An aspartate near the start of a short helical stretch was the most distinctive residue of this site on an adhesin from Bacillota, being contacted by both chains of the starting antibody Fv. Every structure described here was a prediction, and every binding outcome was inferred from those models rather than measured.

The target sequence, possibly a single domain of the adhesin, was: MQHVIKNDITQEQIDILRSMKGASSLNLYIDEVGEFALNLVIESPDRKISIKNIPNNASDGNEYPKLKIEHTTTLSPDYKLIYVGKNLEDILILKDMATWKNNDINWIVEVDIGIKLVFQQEEFLLLAQDSLAGFLKLFRLNKMTPVDKIVEDYWSMKTDKVDSLISEEMKI

The starting Fv was: VH: QVQLQESGPGLVKPSQTLSLTCSFSGFSLDTYRVVAGWIRQPSGKGLEWLAHIYWDDDTDYNPSLKSRLTISKDTSKNQVSLKITSVTAADTAVYFCAHYNQWKMRYEYWGQGTLVTVSS VL: DIQMTQSTSSLSASVGDRVTITCRASQSIDDNLNWYQQKPGKAVKLLIYYAKKLQSGVPSRFSGSGSGTDYTLTISSLQQEDFATYFCQQWYSEDATFGQGTKLEIK

Folding the sequences together gives this model.
């Protein structure tokens, strides 16, 4: 028996996210929930987009990362401004493929687990969390941040033993 | 297959500049998040990190040696170079190049090393 | 300036022995510790990363443990090819610092 989960973001969502490149200024907002967030809003002078991790229930009864990027017109006053940036140079999608076996059942899971935002002086990783509530966590990256360790923490919550984990970045 | 190979002068006189080159094959130094570095080992001693150069040409140096070190990259030749100025006998060592992915924070690939002796 | 100390510079053991090698950091490094194996005239080989994770292709007789400032490499049943020098390396700070090494010799 085999579970196959595939939660890639769509080309339309990629195009929305890519449209934020080249803006003269970008603001990042989050709705902090303890150390997590439910939503990241990226605001340019003429538009806002929202990034969420959608609560879901896969064929095995578990939640897996399911990112949703969409235009928005609203920004709640409860959101916190965490960064004012210039020159969003690159956006990368962090794509994971994990496989494992338990009791003769195989898992093949392909997900977009995170989005990286590369500004001229700062770099952020927005990463899906294992919460069943659709949590995100935002990391401010530097040259010393062990990103593969951070990503592997997600998978350790799903299974004690991943047979294969392939993580790739796709520049958009 | 990733391979790294150091080349150097073998023998250098005190006060001269030591120049080393590392040739990379099986991947490109322009690869996103690839970092190349130099590490040395004096005879019978431990390893000492010297310098890193990043895919985006940023550099980091060991603070105790920074004034004497220059790391550079030639992406058309897929090579990384290190210069050490004003050498003394203390610079006698086996010199290794190594590389890592910045997000993995571990030297996954090393060359076999090249011995440089500083002697008058 | 994070200093890495391997208090034992050399250790004698026999094939089949269980061997432990220790490493102490001058401050907490949050498991940002690698273990390497060096044999004379050979390239250095990565064994363990993030204190406990086994590098691909490394035999399962190698394992890492510890936290905070105190870390241990264990070889559960020493093999002939395991006689080498072992060193730890922290990468919590930018100046990636190595321990001075522990040489494992045939008894």
């Amino acid at each position: 028996m085999q579970h196959v989960i595939k939660n890639d973001i769509t080309q339309e969502q990629i195009d929305i996210l890519r449209s934020m490149k080249g803006a003269s200024s970008l603001n990042l907002y989050i709705d902090e929930v303890g150390e997590f967030a439910l939503n990241l809003v990226i605001e340019s002078p003429d538009r806002k987009i929202s990034i969420k991790n959608i609560p879901n229930n896969a064929s095995d009864g578990n939640e897996y990362p399911k990112l949703k990027i969409e235009h928005t017109t609203t920004l709640s006053p409860d959101y916190k401004l965490i960064y004012v940036g210039k020159n969003l140079e690159d956006i990368l999608i962090l794509k994971d493929m994990a496989t494992w076996k338990n009791n003769d059942i195989n898992w093949i899971v392909e997900v977009d687990i995170g989005i990286k935002l590369v500004f001229q002086q700062e770099e952020f990783l927005l990463l899906a969390q294992d919460s069943l509530a659709g949590f995100l966590k935002l990391f401010r990256l530097n040259k010393m941040t062990p990103v593969d360790k951070i990503v592997e923490d997600y998978w350790s919550m799903k299974t004690d033993k991943v047979d294969s984990l392939i993580s790739e970045e796709m520049k958009i | 297959q990733v391979q790294l190979q150091e080349s150097g002068p073998g023998l250098v006189k005190p006060s001269q500049t030591l120049s080393l080159t590392c040739s990379f094959s099986g991947f490109s130094l322009d690869t996103y998040r690839v970092v190349a570095g130099w590490i040395r080992q004096p005879s019978g001693k431990g390893l000492e990190w010297l310098a890193h150069i990043y895919w985006d040409d940023d550099t980091d140096y060991n603070p105790s040696l920074k004034s004497r070190l220059t790391i550079s990259k030639d992406t058309s030749k897929n090579q990384v170079s290190l210069k050490i100025t004003s050498v003394t006998a203390a610079d006698t060592a086996v010199y290794f190049c190594a590389h890592y992915n910045q997000w993995k924070m571990r030297y996954e690939y090393w060359g076999q090393g090249t011995l440089v002796t500083v002697s008058s | 300036d994070i200093q890495m100390t391997q208090s034992t510079s050399s250790l004698s053991a026999s094939v089949g022995d269980r061997v432990t090698i220790t490493c102490r950091a001058s401050q907490s490094i949050d498991d940002n510790l690698n273990w390497y194996q060096q044999k004379p005239g050979k390239a250095v080989k990565l064994l363990i990363y993030y204190a406990k994770k086994l590098q691909s292709g490394v035999p399962s007789r190698f394992s890492g443990s510890g936290s905070g400032t105190d870390y241990t490499l264990t070889i559960s049943s020493l093999q002939q090819e395991d006689f080498a020098t072992y060193f730890c390396q922290q990468w919590y700070s930018e100046d990636a610092t190595f321990g001075q090494g522990t040489k494992l010799e045939i008894k």

Numbering ran sequentially along each chain, and residues without a VH or VL label belong to the target. The aspartate, Asp148, formed a salt bridge with VH Arg106, a hydrogen bond with VL Tyr50 and a main-chain hydrogen bond with VH Trp103. Each variant was compared with the parent, the best design at that point.

Round 1 introduced VL Asn32Leu in CDR-L1, where the asparagine had only grazed Pro146 and Lys149. Predicted binding was improved, and the variant became the parent. The leucine packed against both residues, although VH Tyr32 lost contact with Leu92. A nonpolar side chain probably made a better partner for the proline ring and the aliphatic stem of the lysine.

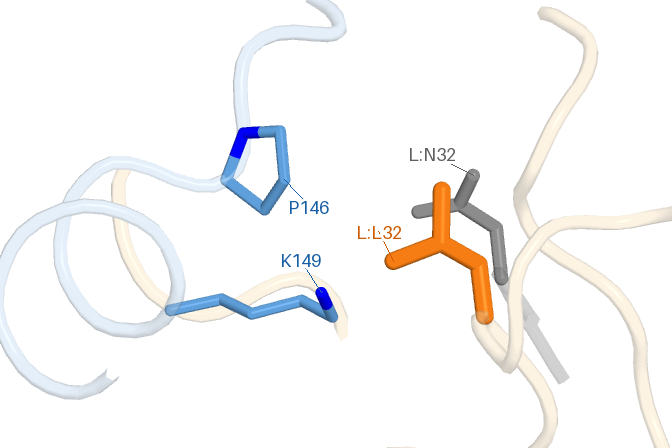
VL Asn32Leu beside Pro146 and Lys149, with the old side chain in gray, the new one in orange and target residues in blue. Dashes in these pictures mark polar contacts in a single prediction; only those that persist from model to model count as bonds in the text.

Round 2 combined VH Thr31Ser, VH Trp103Pro and VL Trp91Met. VH Thr31 had no consistent contact, VL Trp91 rested on Met144, and VH Trp103 in CDR-H3 lay against Lys116, Val147 and Glu169, with main-chain hydrogen bonds to Val147 and Asp148. Predicted binding was greatly reduced, and no reliable complex was obtained. Proline lacks both an amide hydrogen and the bulk of an indole, making it a plausible but unisolated cause.

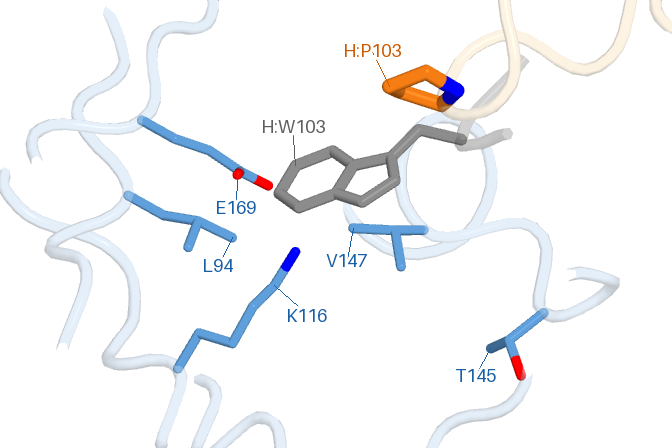
VH Trp103Pro with target Leu94, Lys116, Thr145, Val147 and Glu169.

Round 3 tested VH Arg33Ser, VH Lys104Ser and VL Ser93Thr. The CDR-H1 arginine had paired with Glu123 near the like-charged Lys116, the lysine had leaned on Asp148, and the serine had brushed Met144. The variant was predicted to bind more weakly. All three new residues made only marginal contacts, while VH Tyr32 gained packing against Leu92 and Lys116. Loss of the salt bridge may have outweighed that gain.

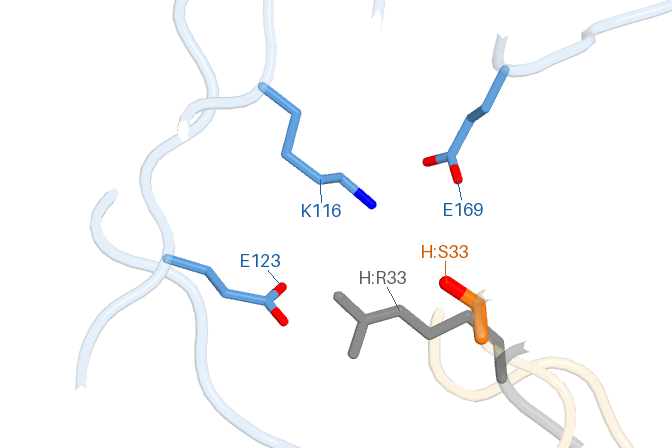
VH Arg33Ser with target Lys116, Glu123 and Glu169.

In round 4, the mutations were VL Tyr50Glu, VL Ser93Tyr and VL Glu94Tyr. The CDR-L2 tyrosine had covered Pro146, Asp148 and Lys149, while in CDR-L3 the serine skimmed Met144 and the glutamate packed against it. The modelled interface deteriorated sharply. The Fv could not be placed with confidence, possibly because a carboxylate had replaced a hydrogen-bond donor beside Asp148.

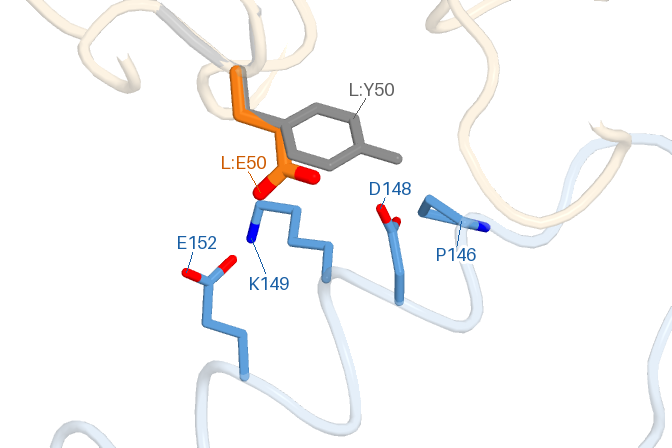
VL Tyr50Glu, superposed on the parent's pose, with target Pro146, Asp148, Lys149 and Glu152.

Round 5 paired VH Met105Leu with VL Trp91Met. Both original residues had contacted Met144, and VH Met105 also reached Pro146. Predicted affinity was higher, and both mutations were carried forward. The replacements kept the same partners, and VH Trp103 no longer touched Lys116, so the contacts did not explain the gain.

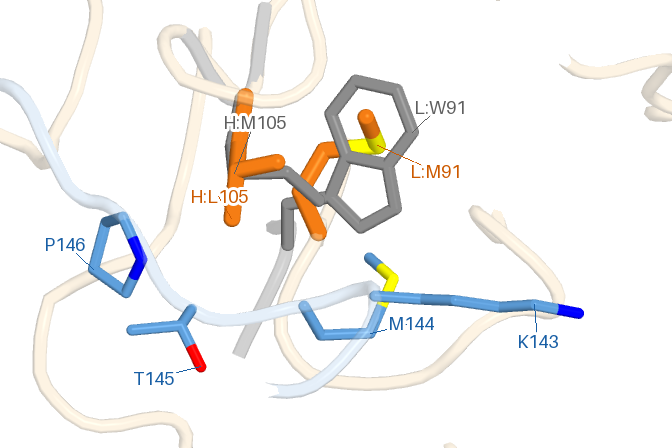
VH Met105Leu and VL Trp91Met beside target Lys143 to Pro146.

Round 6 examined VH Tyr32Lys and VH Trp103Arg. In this parent the tyrosine touched Leu92, and the tryptophan lay against Leu94, Val147, Ser167 and Glu169, hydrogen-bonding to the last. Predicted binding was reduced. The arginine kept both main-chain bonds, paired with Glu123 and contacted Leu141, Asn142 and Val147, but sat near Lys116. The new lysine scarcely reached Val118, VL Met91 left Met144, and VL Glu94 gained a salt bridge to Lys143. The added polar contacts may not have repaid the lost aromatic packing.

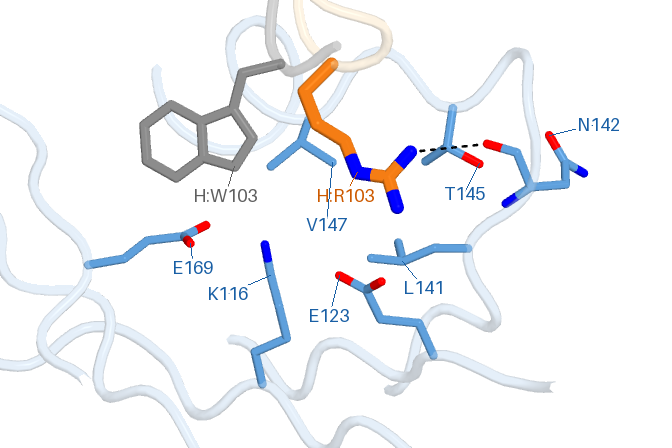
VH Trp103Arg with target residues including Lys116, Glu123, Leu141, Asn142 and Val147.

Round 7 joined VH Arg33Tyr to VH Trp103Arg, replacing the partner of Glu123 and the indole that lay against Leu94 and Val147. Predicted binding was essentially unchanged, and the parent was retained. VH Tyr33 hydrogen-bonded to Lys116 and Glu169, while VH Arg103 took over Glu123 and kept the main-chain bond to Asp148. The two positions appeared to have traded polar roles.

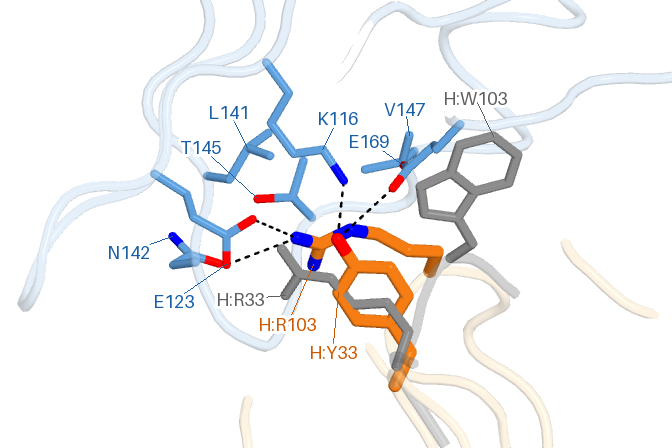
VH Trp103Arg and VH Arg33Tyr with target residues including Lys116, Glu123, Val147 and Glu169.

Round 8 comprised VH Lys104Ser and VL Glu94Tyr, at positions that had rested on Asp148 and Met144, respectively. Predicted affinity was lower. Both contacts became glancing, suggesting that packing had been lost with nothing gained in return.

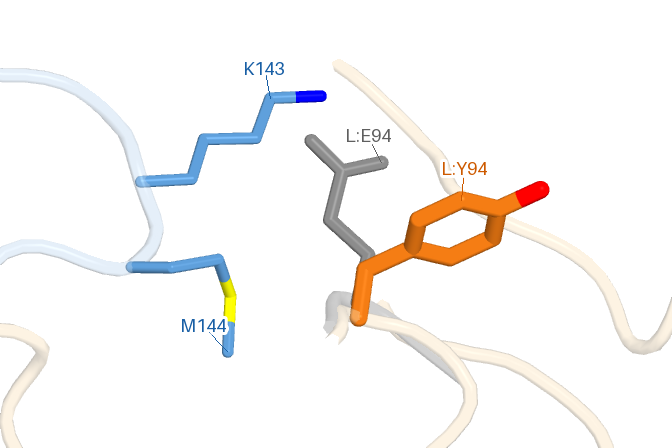
VL Glu94Tyr with target Lys143 and Met144.

Round 9 brought together VH Tyr32Lys, VH Trp103Arg and VL Ser93Thr. The tyrosine had touched Leu92, the tryptophan had spanned Leu94, Val147, Ser167 and Glu169, and the serine had grazed Met144. The modelled interface deteriorated. The lysine found no stable partner, the threonine stayed peripheral, and the arginine again paired with Glu123 near Lys116. As in round 6, VH Arg33 was still present, so crowding of positive charge may have contributed.

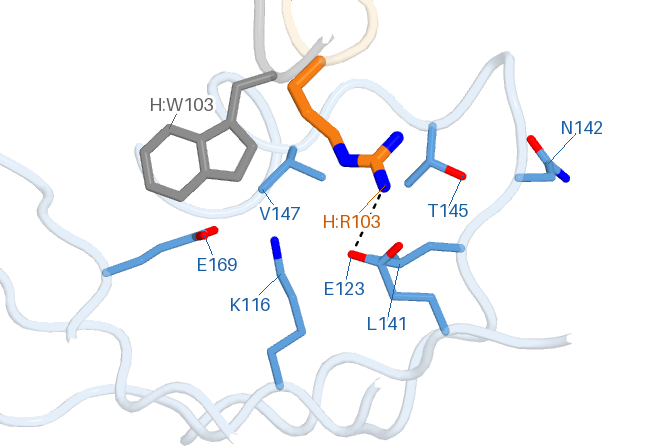
VH Trp103Arg with target residues including Lys116, Glu123, Leu141 and Val147.

Round 10 introduced VH Tyr32Lys, VH Gln102Asp and VH Lys104Ser. The original residues had contacted Leu92, Lys143 and Asp148, respectively, with the glutamine hydrogen-bonded to the Lys143 backbone. This variant was predicted to bind more tightly and became the parent. The new residues offered little explanation: the lysine had no lasting contact, the serine hardly met Asp148, and the aspartate lay near the like-charged Glu169. Elsewhere, VH Trp55 and VH Asp56 engaged Lys143 as VH Asp60 released it, VH Trp103 added packing against Asp148, and VL Met91 left Met144. The benefit may therefore have been indirect, and it could not be assigned to one mutation.

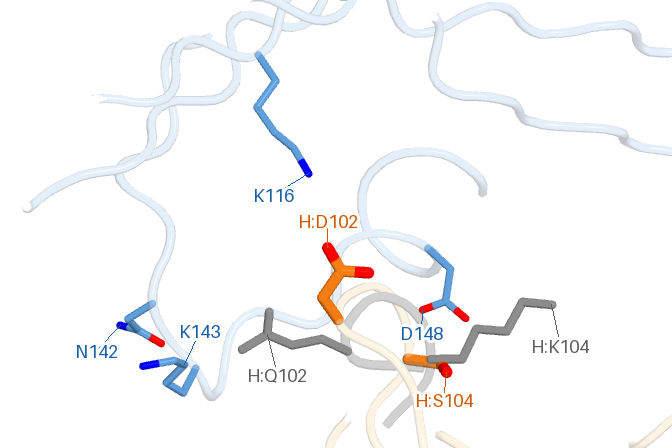
VH Gln102Asp and VH Lys104Ser with target Lys116, Asn142, Lys143 and Asp148.

Round 11 tested VL Tyr50Val alone, replacing the ring that lay across Pro146, Asp148 and Lys149. Predicted affinity was much lower. The valine reached only Lys149 and offered no hydrogen bond to Asp148, while VH Trp103 lost its hydrogen bonds to Val147 and Glu169. The tyrosine thus seemed to help seat CDR-H3 as well as making its own contacts.

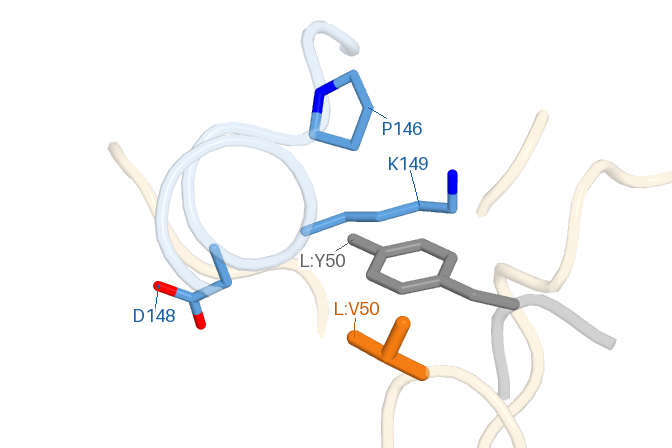
VL Tyr50Val with target Pro146, Asp148 and Lys149.

In round 12, VH Asp56Met and VH Arg106Met replaced residues that had formed salt bridges with Lys143 and Asp148, respectively. Predicted binding was severely reduced, and no dependable binding mode emerged. Neutral methionine could reproduce neither ion pair, which probably mattered, although the two losses were not separated.

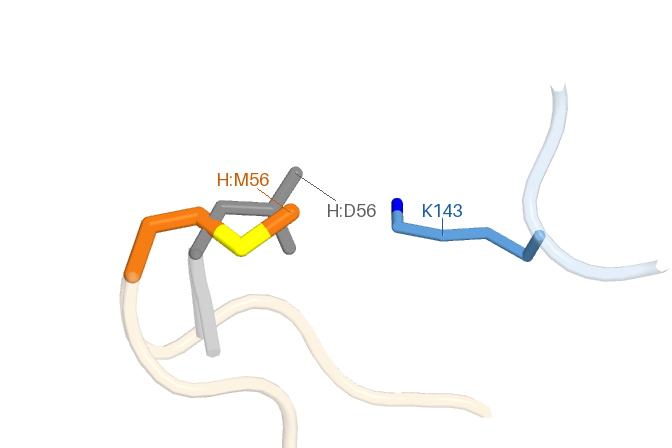
VH Asp56Met, superposed on the parent's pose, with target Lys143.

Round 13 combined VH Arg33Asn, VH Tyr54Phe and VH Ser104Thr. The arginine had paired with Glu123, the CDR-H2 tyrosine had lain along Lys143, and the serine had brushed Asp148. The variant was predicted to bind far more weakly. The phenylalanine kept its contact and the threonine packed against Asp148, but the asparagine had no steady partner and VH Trp103 lost Val151. As in round 3, the missing Glu123 salt bridge was a likely contributor.

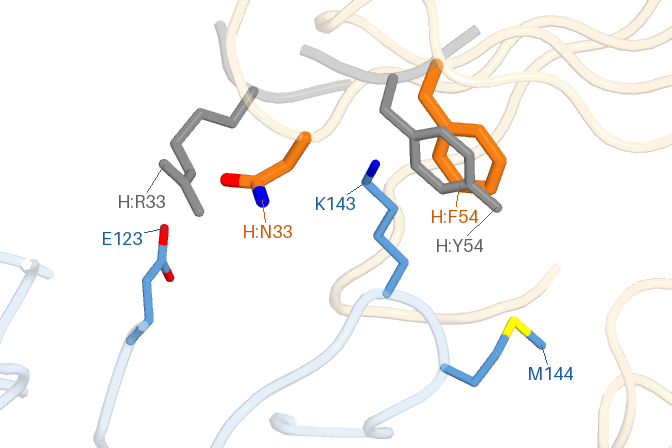
VH Tyr54Phe and VH Arg33Asn with target Glu123, Lys143 and Met144.

Round 14 examined VH Asp102Lys and VH Ser104Asn, where the aspartate had sat near Glu169 and the serine at the edge of Asp148. A large deterioration of the modelled interface followed. The asparagine packed against Asp148, and the lysine took Glu123 from VH Arg33. VH Trp103 exchanged Leu94 for Leu141, and Lys143 switched from VH Asp56 back to VH Asp60. The charge reversal may have unsettled neighbouring contacts, despite a new salt bridge between VL Lys53 and Asp153.

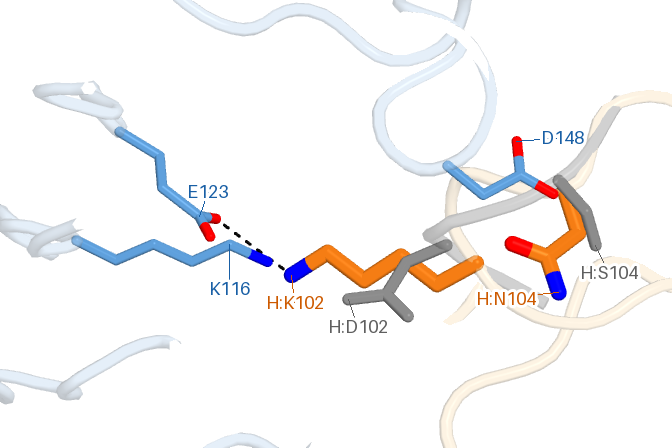
VH Asp102Lys and VH Ser104Asn with target Lys116, Glu123 and Asp148.

Round 15 paired VH Tyr54Glu with VL Tyr50Lys. The first tyrosine had flanked Lys143, and the second had covered Pro146, Asp148 and Lys149. Predicted affinity was far lower, and the placement of the Fv was uncertain. Although each new charge was opposite to that of a nearby target residue, this apparently could not substitute for aromatic packing.

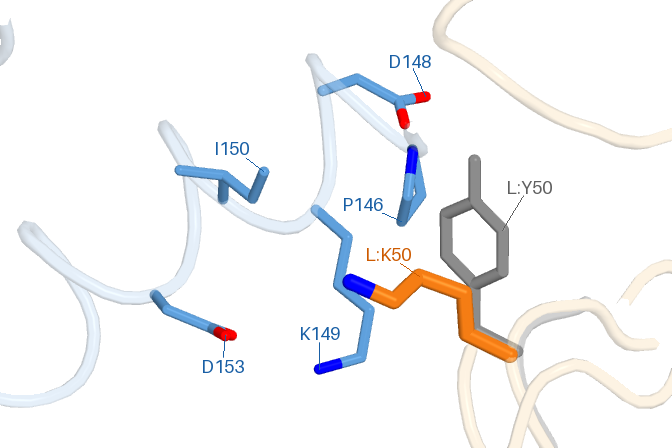
VL Tyr50Lys, superposed on the parent's pose, with target Pro146, Asp148, Lys149, Ile150 and Asp153.

The best design overall came from round 10 and was predicted to bind much more tightly than the starting Fv, with a confidently modelled interface. It carried VH Tyr32Lys, VH Gln102Asp, VH Lys104Ser, VH Met105Leu, VL Asn32Leu and VL Trp91Met.

Its sequence was: VH: QVQLQESGPGLVKPSQTLSLTCSFSGFSLDTKRVVAGWIRQPSGKGLEWLAHIYWDDDTDYNPSLKSRLTISKDTSKNQVSLKITSVTAADTAVYFCAHYNDWSLRYEYWGQGTLVTVSS VL: DIQMTQSTSSLSASVGDRVTITCRASQSIDDLLNWYQQKPGKAVKLLIYYAKKLQSGVPSRFSGSGSGTDYTLTISSLQQEDFATYFCQQMYSEDATFGQGTKLEIK

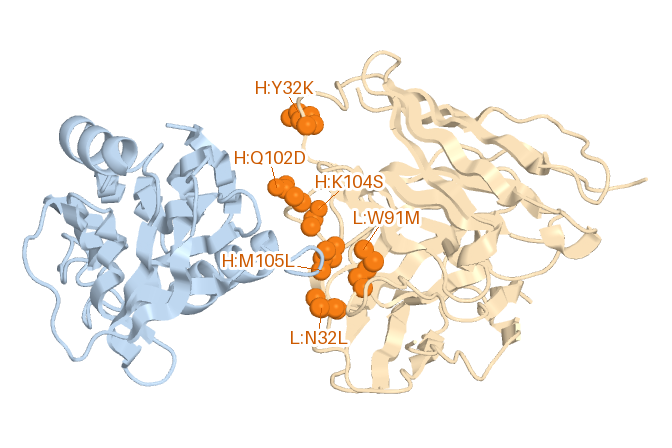
The final complex, with the target in pale blue, the Fv in pale orange and side chains that differ from the start as orange spheres.

Taken together, the predictions favored an interface centred on Lys143 to Lys149. The clearest preference was for tyrosine at VL 50, hydrogen-bonded to Asp148 alongside the salt bridge from VH Arg106. Tryptophan at VH 103 supplied broad packing and main-chain bonds to Val147 and Asp148, and arginine matched it only when accompanied by VH Arg33Tyr. Nonpolar side chains at VL 32 and VH 105 suited Pro146, with the latter also covering Met144. Around this core, the favored arrangement placed aromatic and acidic CDR-H2 residues against Lys143, an arginine at Glu123 and VL Lys53 at Glu152. The models disfavored small or charged residues at VL 50 and, on the evidence of combined mutations only, proline at VH 103, extra positive charge near Lys116, and removal of the salt bridges to Glu123, Lys143 or Asp148 without replacement.